Target, a putative RAM signaling pathway protein from Botryosphaeriaceae (possibly one domain of it): MSEDRPPLSDDEVVALVRKTIEQAREDTTRRTEPDVVKDLAQPGITIDLGHHALRRLPEEVIDIIKADIERLALSHNSFNTLPLRMSECVRLRYLNVRYNALREFPPAILQLPTLEILDVSKNKIREIPEEISNLTSLKVLAIQRNRIERLPVCIGDISSLHMLKLDGNPVVFPPPEICSIKDKAPAPSGDNERDALITTQVKRYLRQVATRERLKVESEGDSR

Starting nanobody: QVQLQESGGGLVQPGGSLRLSCAASGRISKDGEDSWFRQAPGKEREFVAVALRKFNITFYADSVQGRFTVSRDDAKNTVYLQMNSLKPEDTAVYYCAINQGEFIGGRPDYWGQGTQVTVSS

In silico complex, binder last:
Amino acid sequence: MSEDRPPLSDDEVVALVRKTIEQAREDTTRRTEPDVVKDLAQPGITIDLGHHALRRLPEEVIDIIKADIERLALSHNSFNTLPLRMSECVRLRYLNVRYNALREFPPAILQLPTLEILDVSKNKIREIPEEISNLTSLKVLAIQRNRIERLPVCIGDISSLHMLKLDGNPVVFPPPEICSIKDKAPAPSGDNERDALITTQVKRYLRQVATRERLKVESEGDSR
Amino acid sequence: QVQLQESGGGLVQPGGSLRLSCAASGRISKDGEDSWFRQAPGKEREFVAVALRKFNITFYADSVQGRFTVSRDDAKNTVYLQMNSLKPEDTAVYYCAINQGEFIGGRPDYWGQGTQVTVSS
Repeated sequence: MSEDRPPLSDDEVVALVRKTIEQAREDTTRRTEPDVVKDLAQPGITIDLGHHALRRLPEEVIDIIKADIERLALSHNSFNTLPLRMSECVRLRYLNVRYNALREFPPAILQLPTLEILDVSKNKIREIPEEISNLTSLKVLAIQRNRIERLPVCIGDISSLHMLKLDGNPVVFPPPEICSIKDKAPAPSGDNERDALITTQVKRYLRQVATRERLKVESEGDSR
Repeated sequence: QVQLQESGGGLVQPGGSLRLSCAASGRISKDGEDSWFRQAPGKEREFVAVALRKFNITFYADSVQGRFTVSRDDAKNTVYLQMNSLKPEDTAVYYCAINQGEFIGGRPDYWGQGTQVTVSS
């Protein structure tokens, strides 16, 4: 039984998206029993396109979802980038691109100020761009099991961020001792209490670095 | 297989509080989602809240944001909905629902039977 099925064609992806939305709307227009699922379609929508071996998201899908999408899952596919038009998803609060082939942080994500949860874990990303600070609503950033060596200092200033999941990266900055806590139980990737403590510790460290860099720039400017 | 049973509904005055419980019998994935929905008479069922266990974060409907809180007691395998500052428009049958996967693709895996909440003066 094969997860090696050919990827869905663009038309098949579009059809899947339309079917998901239409089924939710049909349930809304009929009186339904409590056990019938339909209620996540209003006012925003949730679309799960995981496990379809996708390499791209068709432009027509964005046209269909951009006004209403709140939660989008693209997990377990073969994306190496995301379309720039993702920035048009102005209600997007949750984006999951876990288990893909991203080598760079997708630029379109950096223009989603409503985004609260971003999961790009288990990709091949090497850097988090400074523009991550544009995500002023970001509460959770999951970057576990990538190839990230350095975090941008500006992460310390993302006030909404309370959950940074970074295990399984070759991080050298912040120092590794800042990125870890003595474990009480073996639950590294799912231990929210541990990761929240690490997040506090990392953000404090990065804010201190930002302060030192600001004071250094001021001092150099005064001497000129 | 998961079975869900809500409890804690009842009659309350405006401004009052209630705590609903949703007891689960069965295993729930650490990647699962716990959610609450409600349905008022003559209206479509509407989303109230979804708690994402993987990220320990909850999304609330705009109409309840700041008044309702989801919490969980893992030892009892129970999810709670604390409802404060109740209004007459909160009157509905409340349902808990659980999804075992990373996402609800518009369809929870399991539903409870519902519990009535009535807010009237």

The site centers on target strands that display hydrophobic side chains (Tyr94, Ile117, Val140) among charged ones (Asp48, Arg71, Asp119, Lys165), with Arg98 on a neighboring loop. The nanobody meets it mainly through CDR2 and CDR3. Numbering runs sequentially along each chain, not by an antibody scheme. None of these binders has been made or tested, so every structure and effect on binding is a prediction.

What happens with Leu52Tyr/Pro108Phe? Leu52 in CDR2 rests against the target's Tyr94, while Pro108 in CDR3 has no lasting contact. The design is a far poorer predicted binder than the start. The model cannot place it reliably, so there are no new contacts to read. Tyrosine may crowd the leucine's space, or CDR3 may need its proline for shape.

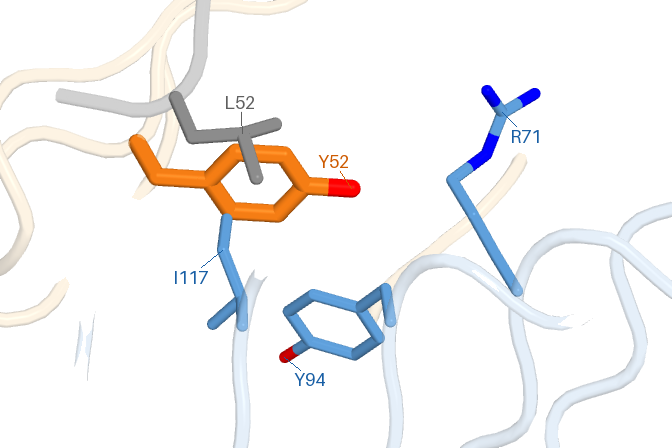
Leu52Tyr near target Arg71, Tyr94 and Ile117, with the old side chain in gray, the new in orange and target residues in blue, as in all close-ups. Each close-up shows one of several predicted models, with close polar atoms joined by dashes; the text follows the consensus of the predictions, so the two can differ.

How does Glu102Arg/Gly106Leu/Pro108Ala fare? In CDR3, Glu102 forms a salt bridge with target Arg98, Gly106 grazes target Thr46, and Pro108 has no regular partner. This design is much less likely to bind, by the model, and its placement is uncertain. Facing one arginine with another would turn attraction into repulsion, though replacing the glycine and proline could also reshape the loop.

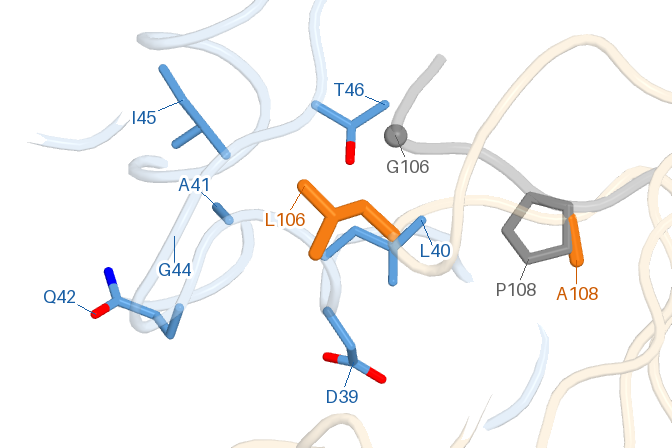
Gly106Leu and Pro108Ala beside target Asp39, Leu40, Gln42 and Thr46.

And Leu52Val/Asn56His/Ile57Trp, all in CDR2? Leu52 touches the target's Tyr94, Asn56 its Asn192, and Ile57 its Ile117 and Lys139. Together the substitutions are expected to hurt. No dependable binding geometry emerges; perhaps the two rings are too bulky, or valine too short.

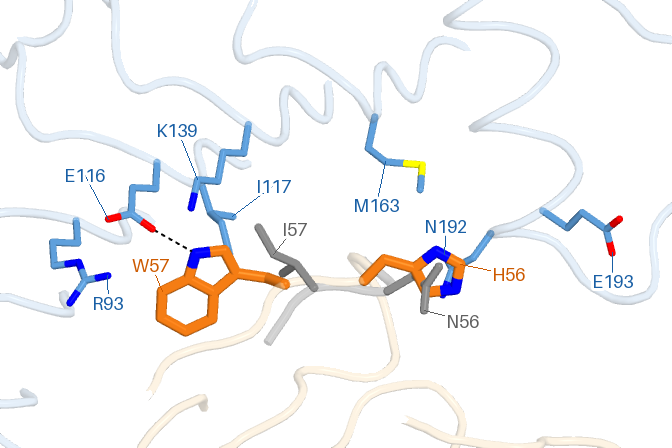
Ile57Trp and Asn56His with target Ile117, Lys139, Met163 and Asn192.

What comes of Leu52Asp/Phe55Ile? Leu52 meets target Tyr94, and Phe55 lies among target Tyr94, Ile117, Asp119, Val140 and Lys165. The pair is predicted to destabilize the complex, and the arrangement is left unresolved. Aspartate would bring charge to a hydrophobic contact, and isoleucine probably covers less of the patch than a flat ring.

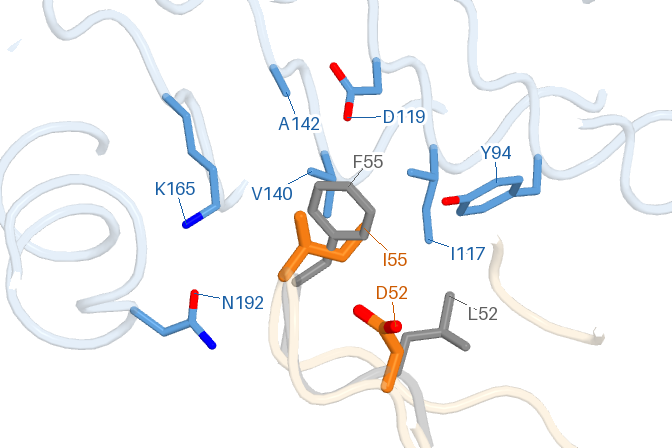
Phe55Ile and Leu52Asp with target Tyr94, Ile117, Asp119 and Val140.

Where does Asn56Tyr/Phe59Lys lead? Asn56 sits against target Asn192, while Phe59 spreads across target Arg71, Arg93, Tyr94, Glu116 and Ile117. By the score, the design is far inferior. Without a trustworthy model we can only infer why: lysine gives up a broad aromatic contact and puts positive charge near two arginines, and tyrosine may be too large at 56.

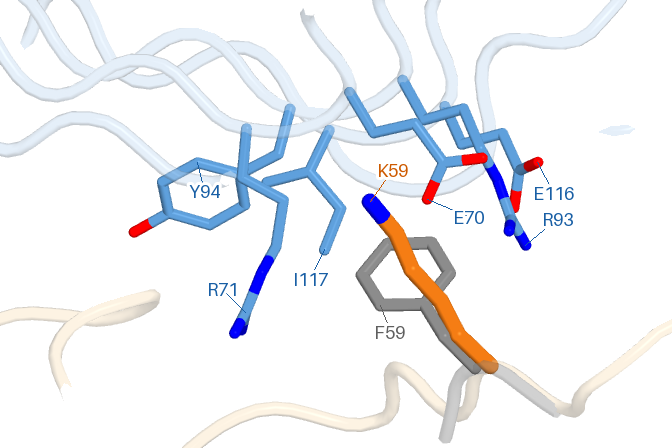
Phe59Lys with target Arg71, Arg93, Tyr94, Glu116 and Ile117.

What about Lys54Ser/Asn56Glu? Lys54 makes a salt bridge to target Asp119, although it also lies near the like-charged Arg98, and Asn56 touches target Asn192. The result is a much poorer predicted binder with no well-defined position on the target. Serine likely cannot span the distance that lysine did, and glutamate may add its own cost.

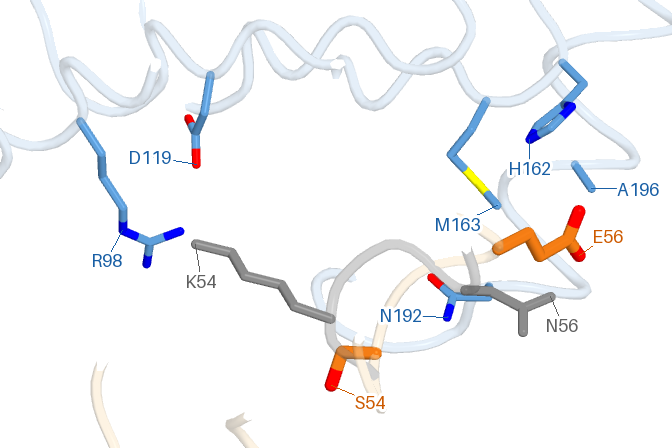
Lys54Ser and Asn56Glu with target Arg98, Asp119, Met163 and Asn192.

What does Lys54Arg/Phe55Tyr do? Again, Lys54 pairs with target Asp119, and Phe55 covers the patch around target Tyr94, Ile117 and Val140. This design is far more likely to bind, by the model, and replaces the start as the working design.

Tyr55 keeps the hydrophobic contacts and hydrogen-bonds to Asp119. Arg54 gives up the salt bridge, packs against target Arg98 despite their shared charge, and makes a backbone hydrogen bond with target Lys165. The nanobody also shifts: its framework Phe47 reaches target Gln42 and Pro43, its Phe103 gains target Thr46, and its Leu52 leaves Tyr94. Plausibly the new hydroxyl satisfies Asp119 while the flat end of arginine lies against Arg98, but the two substitutions cannot be credited separately.

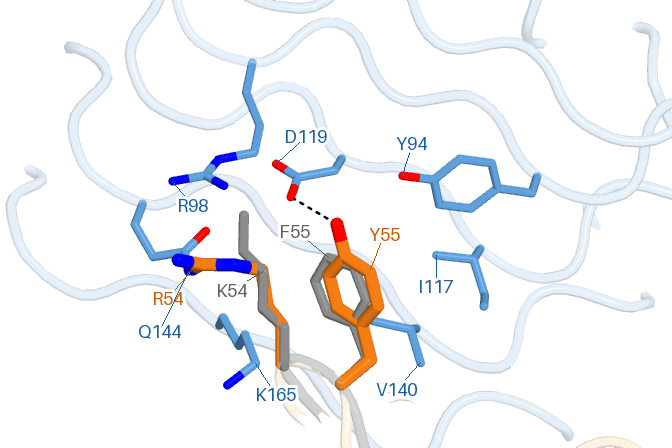
Phe55Tyr and Lys54Arg with target Tyr94, Arg98, Ile117, Asp119, Val140 and Lys165.

How does Lys30Ser/Ile104Ala compare with that? Lys30 in CDR1 only brushes target Asp191, and Ile104 in CDR3 leans on target Tyr94. Predicted binding is about the same, and the working design stands. Ser30 makes no lasting contact, and Ala104 just reaches target Arg71. Meanwhile the binder's Leu52 regains Tyr94 and its Phe59 gains Arg71, which may make up for the smaller side chain.

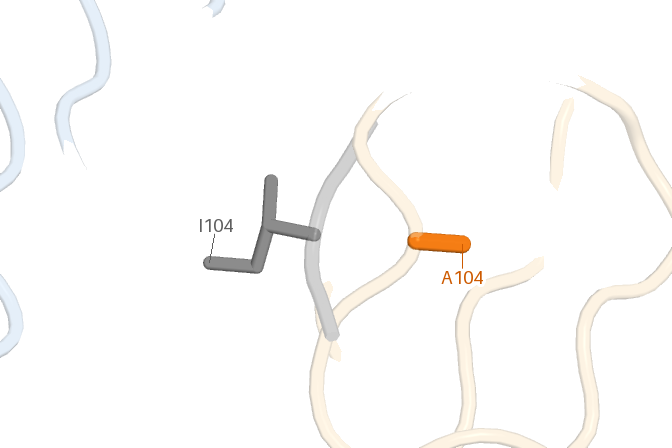
Ile104Ala, with no target residue close enough to be drawn.

What follows from Arg54Thr/Tyr55Thr/Asn56Lys? Arg54 engages target Arg98 and Lys165, Tyr55 the hydrophobic patch and Asp119, and Asn56 target Asn192. These substitutions are expected to hurt badly, and the model finds no convincing fit. Two short threonines probably cannot fill the space of an arginine and a tyrosine, while Lys56 adds length and charge next door.

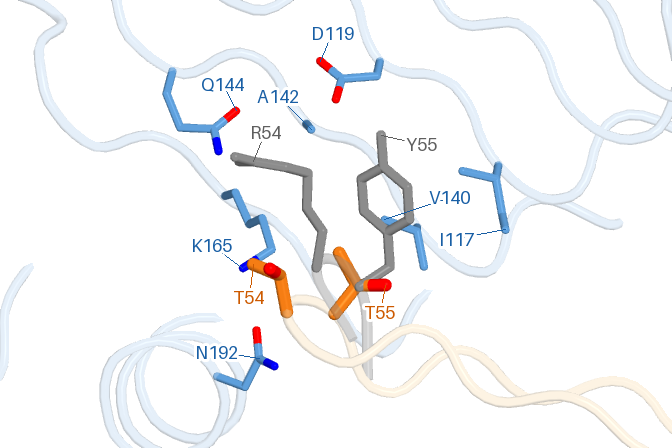
Tyr55Thr and Arg54Thr with target Ile117, Asp119, Val140 and Lys165.

Now how about Tyr55Phe/Asn56Tyr? Tyr55 is hydrogen-bonded to target Asp119, and Asn56 rests on target Asn192. The design is predicted to destabilize the complex greatly. Phe55 touches target Ile117, Val140 and Lys165 but loses Tyr94 and Asp119, while Tyr56 still meets Asn192. The binder's Phe47 and Arg107 also lose target Pro43 and Asp39, respectively. This fits an important role for the hydroxyl at 55, though the bulk at 56 could be responsible too.

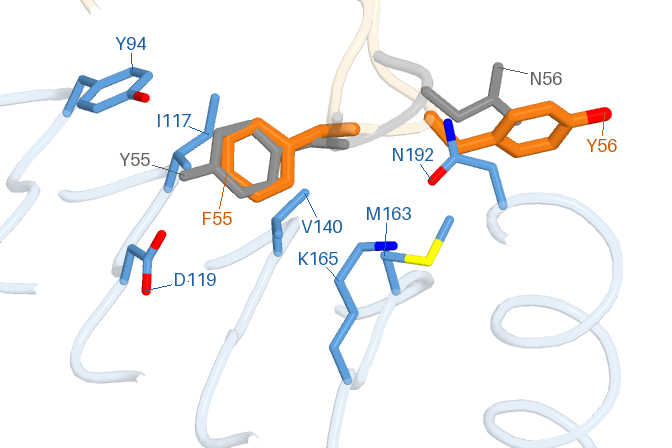
Tyr55Phe and Asn56Tyr with target Tyr94, Ile117, Asp119, Val140 and Asn192.

What is the effect of Lys30Ser/Asn56Gly/Thr58Ala? Lys30 skims target Asp191, Asn56 contacts target Asn192, and Thr58 in CDR2 has no steady partner. This is a better predicted binder, and all three substitutions pass into the working design. Gly56 lightly touches target Met163 and Asn192, while Ser30 and Ala58 hold no contact, so the contacts do not explain the gain. Glycine may ease the CDR2 turn, which would fit the poor showing of every design with a larger residue there, but none isolates that position.

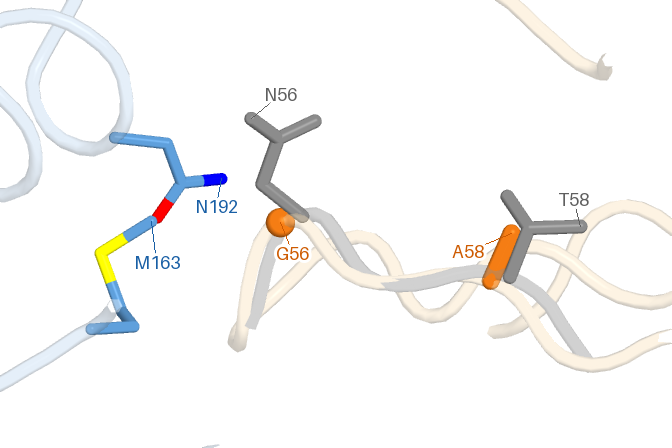
Asn56Gly and Thr58Ala with target Met163 and Asn192.

What should we expect of Gly32Ala/Gly106Pro? Neither glycine, one in CDR1 and one in CDR3, now touches the target consistently. The design is inferior by the score. The new residues make no steady contact either, yet framework Trp111 loses target Leu40. The effect is presumably indirect, since alanine and especially proline restrict the backbone shapes that glycine allows.

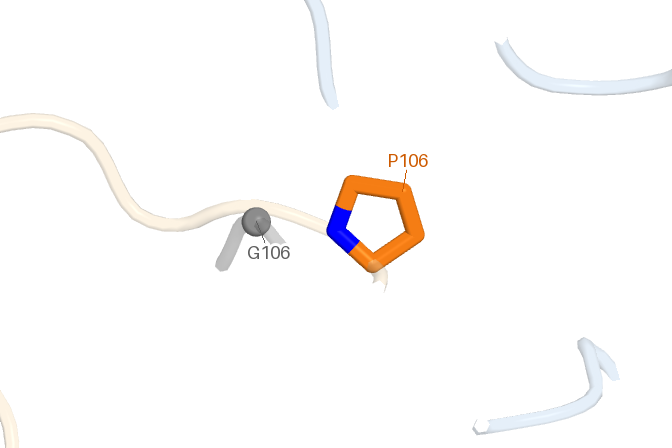
Gly106Pro, with no target residue close enough to be drawn.

And how do things go with Gly101Ser/Gly105Ser/Gly106Pro? Of these CDR3 glycines, only Gly105 reaches the target, grazing Gln42, Thr46 and Arg71. By the model, the design is less likely to bind. Neither serine holds a contact, and Pro106 just brushes target Asp27. The nanobody moves: Phe47 trades target Gln42 for Leu40, Ile104 leaves target Tyr94, and Trp111 leaves Leu40. A loop with fewer glycines may be unable to take its earlier shape.

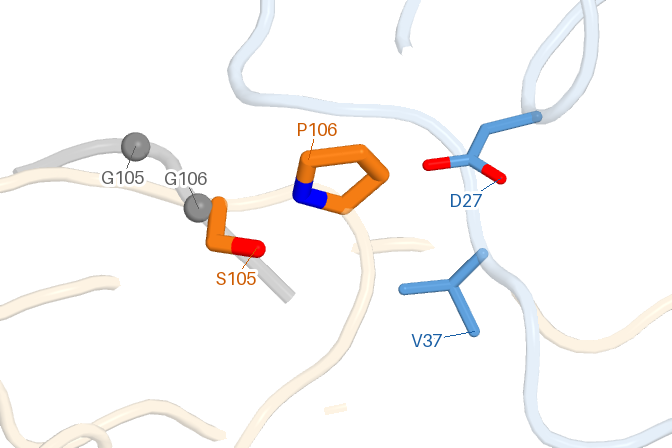
Gly106Pro and Gly105Ser with target Asp27 and Val37.

What becomes of Arg54Gln/Tyr55Asn/Arg107Asn? Arg54 and Tyr55 occupy the region around target Arg98, Asp119 and Lys165, while Arg107 in CDR3 forms a salt bridge with target Asp27 and lies against Asp39. The design is a far poorer predicted binder and cannot be positioned with confidence. Amides can hydrogen-bond, but they probably replace neither the ring's packing nor the arginines' reach and charge.

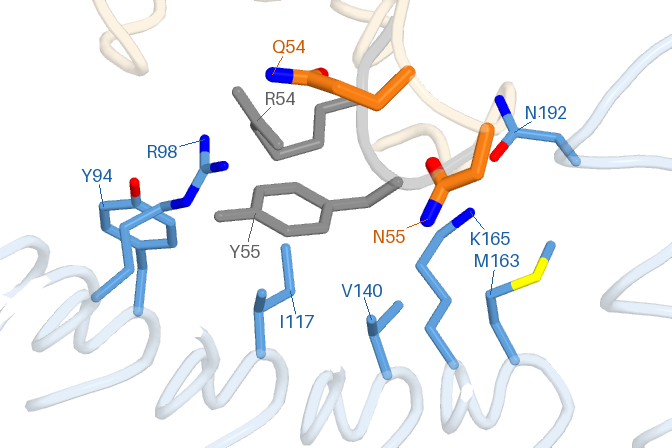
Tyr55Asn and Arg54Gln with target Tyr94, Arg98, Ile117, Val140 and Lys165.

How does Ile104Glu/Arg107Gly turn out? Ile104 now sits against target Arg71 and Tyr94, and Arg107 meets target Asp27 and Asp39. The pair is expected to hurt. Glu104 only skims target Asp48, a like charge, and Gly107 has no lasting contact. The nanobody shifts, its Glu33 gaining a salt bridge to Arg71 while framework Phe37 and Trp111 both lose target Leu40. Since alanine was tolerated at 104 in an earlier pair, the new negative charge or the missing arginine seems a likelier cause than lost bulk at 104.

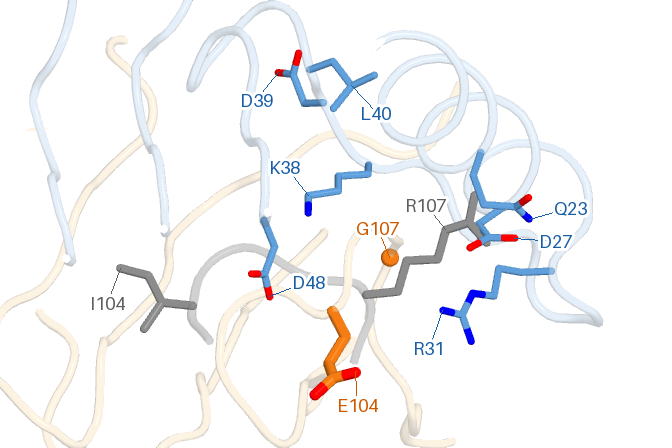
Arg107Gly and Ile104Glu with target Asp27, Arg31, Asp39, Leu40 and Asp48.

The best design overall carries Lys30Ser/Lys54Arg/Phe55Tyr/Asn56Gly/Thr58Ala: QVQLQESGGGLVQPGGSLRLSCAASGRISSDGEDSWFRQAPGKEREFVAVALRRYGIAFYADSVQGRFTVSRDDAKNTVYLQMNSLKPEDTAVYYCAINQGEFIGGRPDYWGQGTQVTVSS

It is a far better predicted binder than the start, although its modelled interface is only moderately confident.

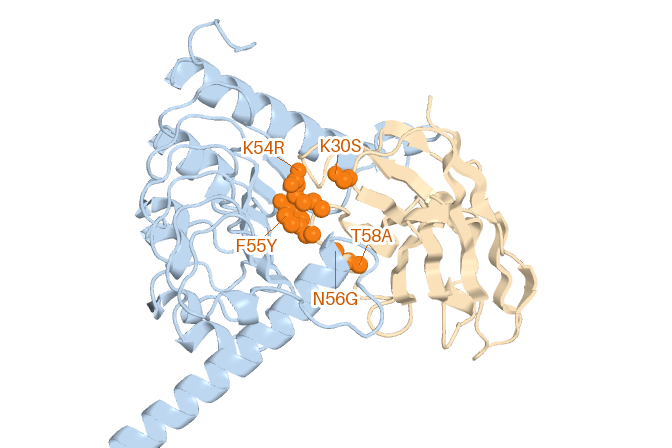
The final complex, with the target in pale blue, the binder in pale orange and side chains that differ from the start as orange spheres.

So what does this target want? The predictions favor a CDR2 with tyrosine at 55, covering target Tyr94, Ile117 and Val140 and hydrogen-bonding to Asp119, beside a long arginine at 54 that reaches target Arg98 and Lys165. They favor glycine at 56, with the binder's hydrophobic Ile57 and Phe59 retained alongside.

In CDR3, they favor an acid at 102 for target Arg98, Phe103 against target Thr46 and Asp48, a nonpolar residue at 104, and arginine at 107 for target Asp27. Framework Phe37, Arg45, Phe47 and Trp111 complete the interface on the target's loop from Leu40 to Pro43.

The things to avoid appear to be small replacements at 54 and 55, bulk at 56, charge at hydrophobic contacts, reversed charge at 102, and loss of the CDR3 glycines. Because every design changed several residues at once, these preferences are inferences about each position, drawn from predicted outcomes.